Tuning a nanobody against a fish RNF19B-like ligase

The starting design was a 121-residue nanobody (VHH) modelled against an RNF19B-like E3 ubiquitin-protein ligase from Cypriniformes, the carps and their relatives. The target sequence may cover just one domain of that protein. Every structure and binding effect described here was computed, and none was measured.

Target: MSETMKKFTPRDKGIKLVSKPNDFDKYDDEPDVLRAVLSCGHITDPETLTNCCQTQLDRGQTEFKCPVCEETWPYDEVRKLAKLTLDEKSSFEEKLGTNTVKNLVDFRVVSTFLPCRSNKH

Starting nanobody: EVQLVESGGGLVQAGGSLRLSCAASGRTSDIDIIGWFRQAPGKERTFVARIILGFDITYYADSVKGRFTISRDNAKNTVYLQMNSLKPEDTAIYYCAADLKKSTEKPYDYWGQGTQVTVSS

Residues are numbered sequentially along each chain, without an antibody numbering scheme. The nanobody's CDR2 lay along a helical part of the target: I57 rested against the target's C52, T58 made a backbone hydrogen bond to N51, and D56 made one to T55 while forming a salt bridge with R59. Also from CDR2, F55 leaned on the target's loop residues P67 and V68, and R50 paired with its D25.

CDR3 gathered around the target's K26 and Y27, in another loop. The binder's D99 engaged both, L100 and S103 made backbone hydrogen bonds to K26, and P107 and Y108 sat against Y27. I33 in CDR1 touched the same pair. From the framework, K65 formed a salt bridge with the target's E47, and D62 met its S2. Each variant was built on the working design, meaning the best one so far, and compared with it.

1. I52→V shortened a CDR2 side chain that only grazed the target's F24 and D25. The verdict was a predicted loss. The variant had no reliable placement on the target, so its contacts could not be read. Valine is just one carbon smaller, which suggests that isoleucine's extra bulk helped fill the interface or support the loop.

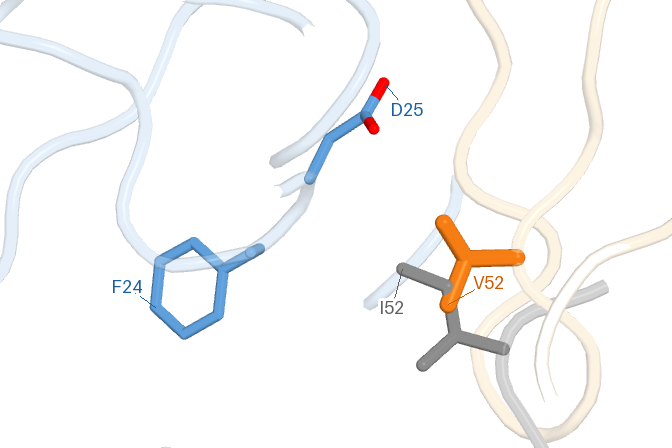
The binder's I52→V near F24 and D25, with the old side chain in gray, the new one in orange and target residues in blue. Each close-up shows one of several predicted models, with close polar atoms joined by dashes; the text counts only contacts that most of the models share.

2. I57→Y put a large aromatic ring in CDR2, where isoleucine had rested against the target's C52. Predicted binding decreased. No trustworthy pose emerged, but a long, rigid tyrosine may have been a poor fit for the space beside the helix.

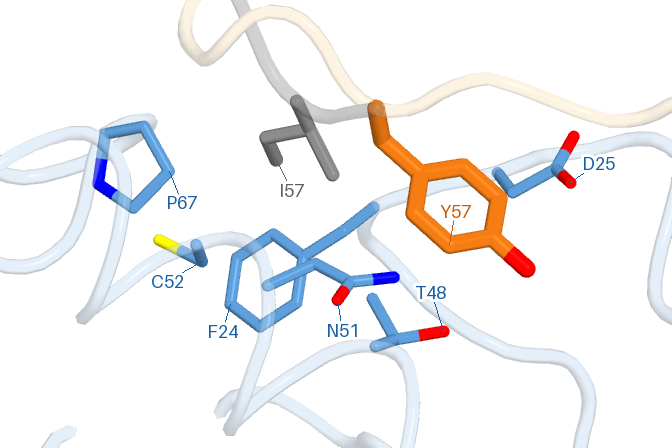
I57→Y among the target's F24, D25, T48, N51, C52 and P67.

3. I57→S replaced that same contact with C52 by a small, polar side chain. The variant's predicted grip was looser than the working design's. Its placement was again uncertain. With both a larger and a smaller residue faring worse, the site seemed to favor a medium-sized hydrophobic group.

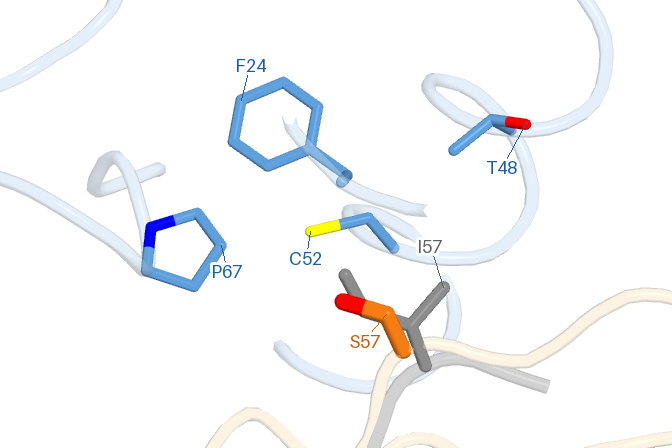
I57→S with the target's F24, T48, C52 and P67.

4. S103→D added a negative charge in CDR3, at a residue that had a backbone hydrogen bond to the target's K26. Judged against the working design, it made no real difference to predicted binding. An acid near a lysine might look attractive, but there was no dependable pose to show a salt bridge. The serine stayed.

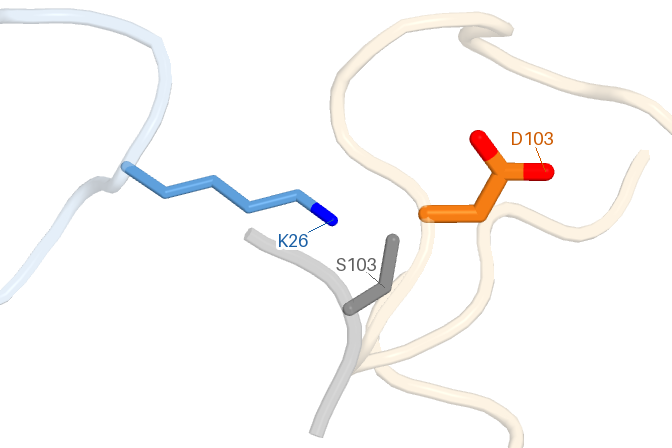
S103→D beside the target's K26.

5. F55→L swapped the CDR2 ring lying against the target's P67 and V68 for an aliphatic side chain. This left the predicted hold about as it was. The pose was unresolved, though leucine could plausibly have supplied similar nonpolar surface. The starting sequence remained the working design.

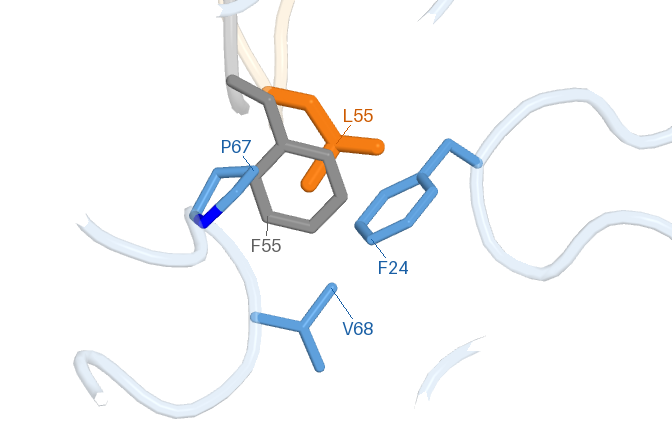
F55→L near the target's F24, P67 and V68.

6. G54→R placed a long, positive side chain at a CDR2 glycine that had no consistent contact with the target. The verdict was a predicted gain, and this became the working design. The arginine found no lasting partner either, but the interface shifted around it. The binder's F55 added a contact with the target's F24, T58 hydrogen-bonded to T55, and Y59 settled against N51. Meanwhile I33 lost its contact with K26, Y108 its packing against Y27, and D56 its backbone bond to T55. The benefit was probably indirect, perhaps because replacing a flexible glycine changed how CDR2 sat.

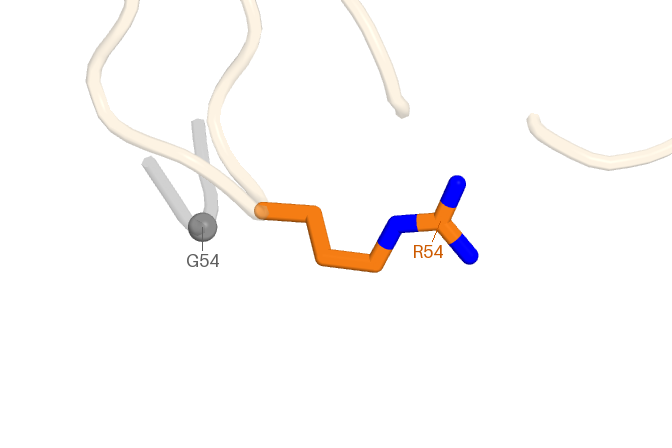
G54→R, with no target residue close enough to be drawn.

7. K101→F exchanged a CDR3 lysine that just brushed the target's K26 for an aromatic residue. Predicted binding was essentially unchanged. Phenylalanine made the same glancing contact, so the position was probably too peripheral for the swap to matter. The lysine was kept.

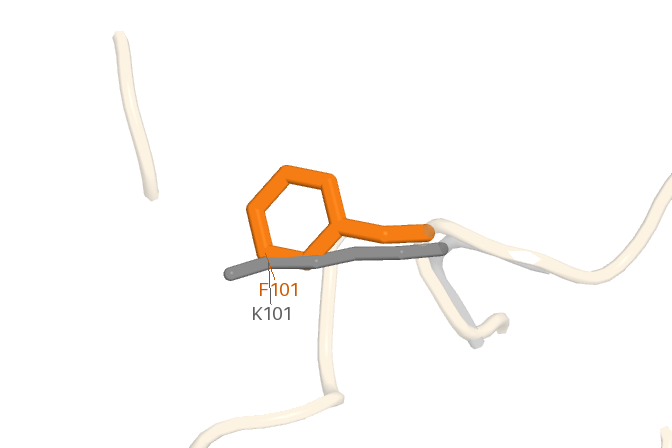
K101→F, with no target residue near enough to be shown.

8. F55→E introduced an acid where the binder's ring now touched the target's F24, P67 and V68. The predicted grip was far looser than before, and the variant could not be placed with confidence. A charge is costly to bury against such a nonpolar patch, and the target's nearby D23 may have repelled it too.

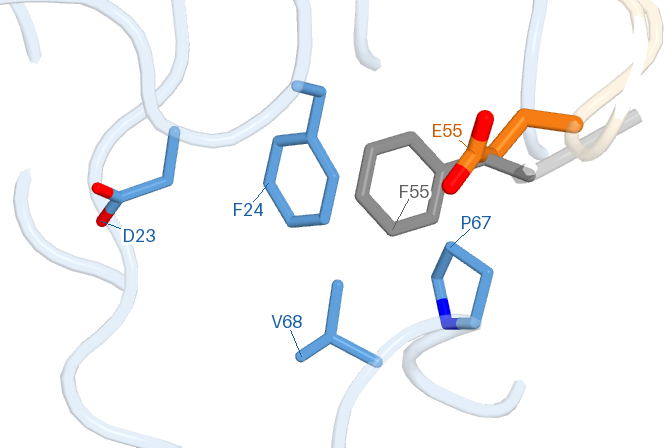
F55→E with the target's D23, F24, P67 and V68.

9. F55→I offered the same patch of F24, P67 and V68 a branched hydrophobic residue. Against the working design, predicted binding was greatly diminished, and no reliable pose was found. Being nonpolar was apparently not enough. Isoleucine branches nearer the backbone than leucine or phenylalanine and may have fitted badly. However, leucine had been tolerated before G54→R brought the ring against F24, so the changed background could also explain the difference.

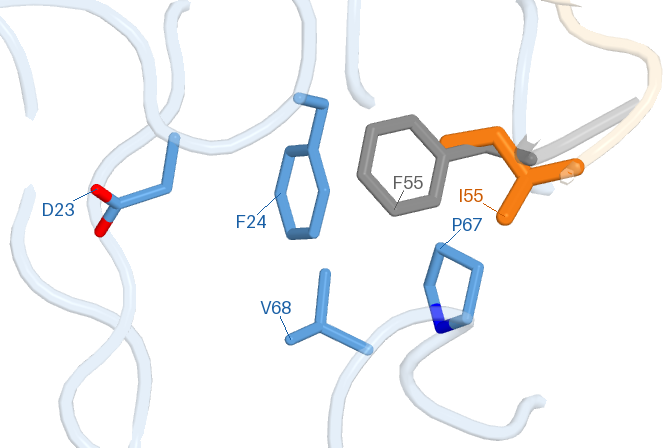
F55→I beside the target's D23, F24, P67 and V68.

10. F55→N put a small, neutral amide in place of the ring's contacts with F24, P67 and V68. It left the predicted hold much looser. With no clear pose, the reason is an inference: asparagine offers little nonpolar surface. Once R54 was present, none of the replacements tried came close to phenylalanine.

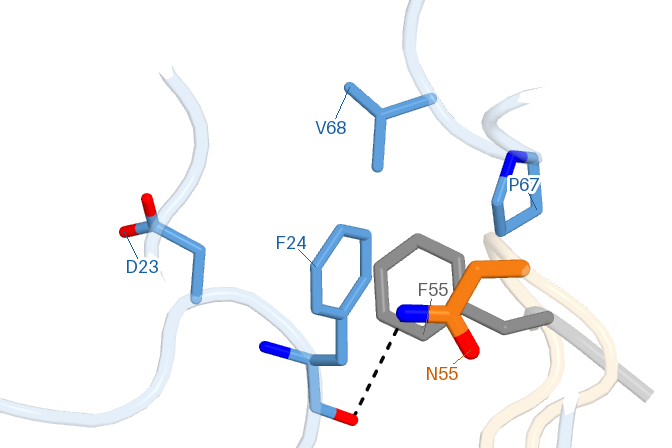
F55→N next to the target's D23, F24, P67 and V68.

11. I57→S was tried again, now with R54 present and the isoleucine touching the target's F24, N51 and C52. The verdict was a predicted loss. This time the contacts were readable, and serine touched only T48. The binder's T58 lost its hydrogen bond to T55, and Y59 lost both a hydrogen bond to T48 and its contact with N51. I33 and R50 picked up contacts with the target's K26 and Y27 respectively, while the framework's R72 came close to the like-charged R59. Isoleucine seemed to help seat CDR2 against the helix.

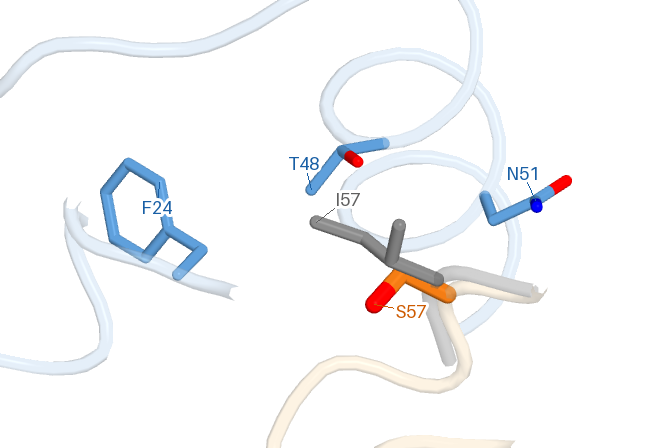
I57→S with the target's F24, T48 and N51, the old binder laid onto the new pose.

12. R50→F replaced the CDR2 arginine that formed a salt bridge with the target's D25. Predicted binding decreased sharply. The variant had no convincing pose, but phenylalanine cannot pair with a carboxylate, and the missing charge was a likely cause.

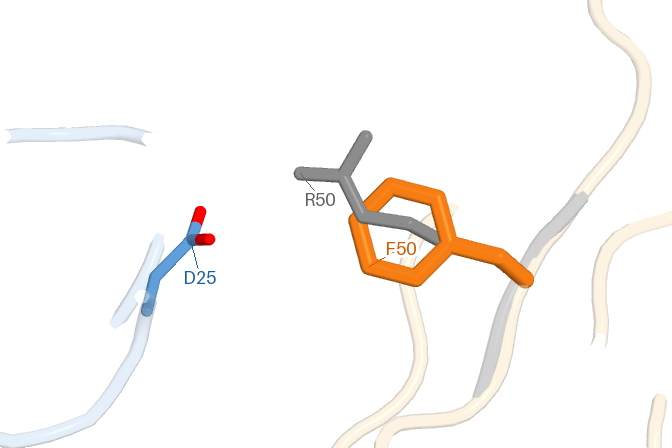
R50→F near the target's D25, the variant laid onto the earlier design's pose.

13. D56→Q removed the charge from a CDR2 aspartate that lay against the target's R59 and formed a salt bridge with it. The predicted grip was no tighter or looser to speak of. Glutamine hydrogen-bonded to R59 instead, which suggests that a neutral polar partner could serve here. The working design kept its aspartate.

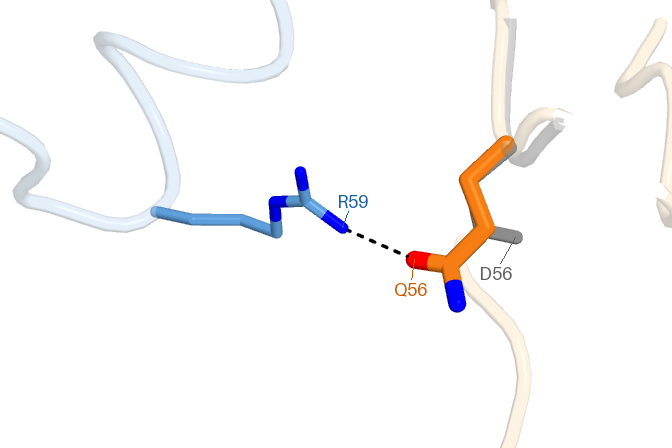
D56→Q beside the target's R59.

14. R50→L put an aliphatic side chain in place of the arginine paired with the target's D25. Judged against the working design, it greatly weakened predicted binding. Again the placement was unreliable. Two differently shaped hydrophobic residues had now fared badly here, pointing to a need for arginine's charge or its long polar reach.

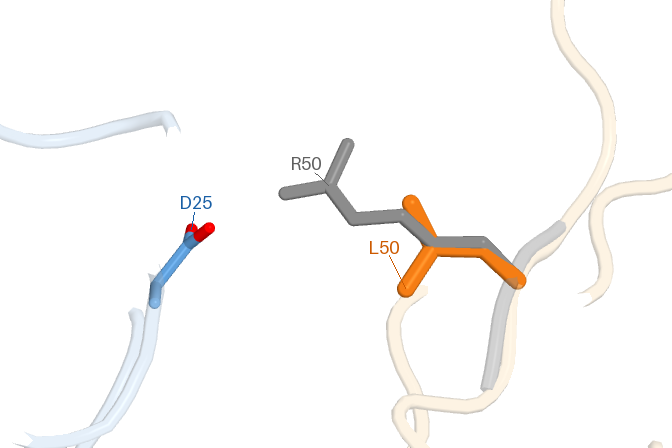
R50→L near the target's D25, the variant laid onto the earlier design's pose.

15. T58→L changed the CDR2 threonine that hydrogen-bonded to the target's T55 into a larger, nonpolar residue. It left the predicted hold far tighter and joined R54 in the working design. The T55 bond gave way to a backbone hydrogen bond to N51, like the one in the starting design. The binder's I57 gained a contact with T48, I33 regained K26 and R50 came against Y27, while Y59 lost its contact with N51. Leucine may have helped the binder seat better as a whole, though these contacts do not fully explain so large an effect.

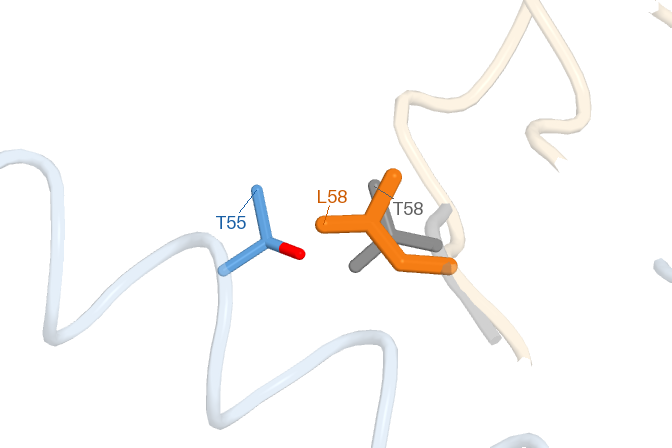
T58→L beside the target's T55.

16. P107→N replaced a CDR3 proline that sat against the target's Y27. The verdict was a predicted gain, and the mutation was kept. Asparagine itself hardly reached Y27, but its neighbor K106 now lay against that residue, hydrogen-bonded to its backbone and formed a salt bridge with the target's D29. Removing proline's backbone constraint probably let the lysine move into place.

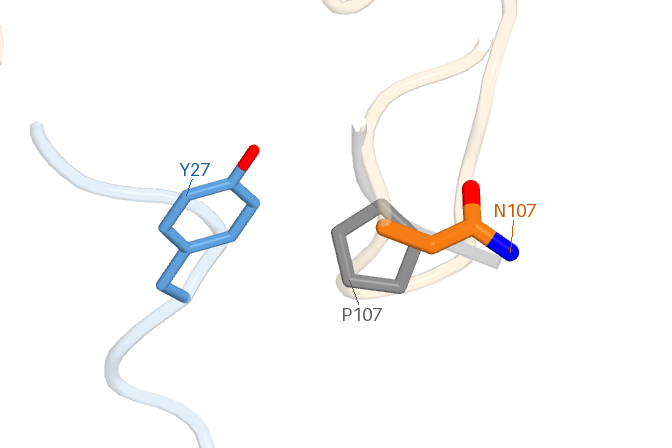
P107→N beside the target's Y27.

The best design overall carried G54→R/T58→L/P107→N. It was predicted to bind far better than the starting nanobody, and its interface was modelled with confidence. None of the three new side chains made a substantial contact itself, so each seemed to act through the backbone or its neighbors.

Final nanobody: EVQLVESGGGLVQAGGSLRLSCAASGRTSDIDIIGWFRQAPGKERTFVARIILRFDILYYADSVKGRFTISRDNAKNTVYLQMNSLKPEDTAIYYCAADLKKSTEKNYDYWGQGTQVTVSS

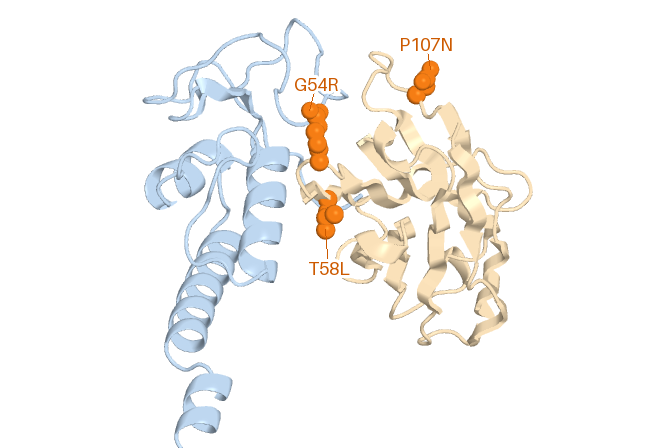
The whole final complex, with the target in pale blue, the binder in pale orange and the side chains that differ from the start as orange spheres.

For this target, the predictions favored a CDR2 anchored by three side chains: an arginine at binder position 50 for the target's D25, a phenylalanine at 55 for the patch of F24, P67 and V68, and an isoleucine at 57 against F24, T48, N51 and C52. Around them, they favored isoleucine over valine at 52, arginine over glycine at 54 and leucine over threonine at 58. Position 56 accepted either an acid or an amide facing the target's R59. The binder's Y59, never mutated, hydrogen-bonded to D25 and T48.

On the CDR3 side, the favored arrangement surrounded the target's K26 and Y27 with D99, Y108, the backbone bonds of L100 and S103, and CDR1's I33. Asparagine was preferred to proline at 107, with K106 reaching the target's acidic D29 and E30 in the final model. The mutations tried at 101 and 103 offered nothing. The predictions argued against hydrophobic replacements for R50, against polar, acidic or beta-branched replacements for F55, and against either a small polar residue or a bulky aromatic one at 57.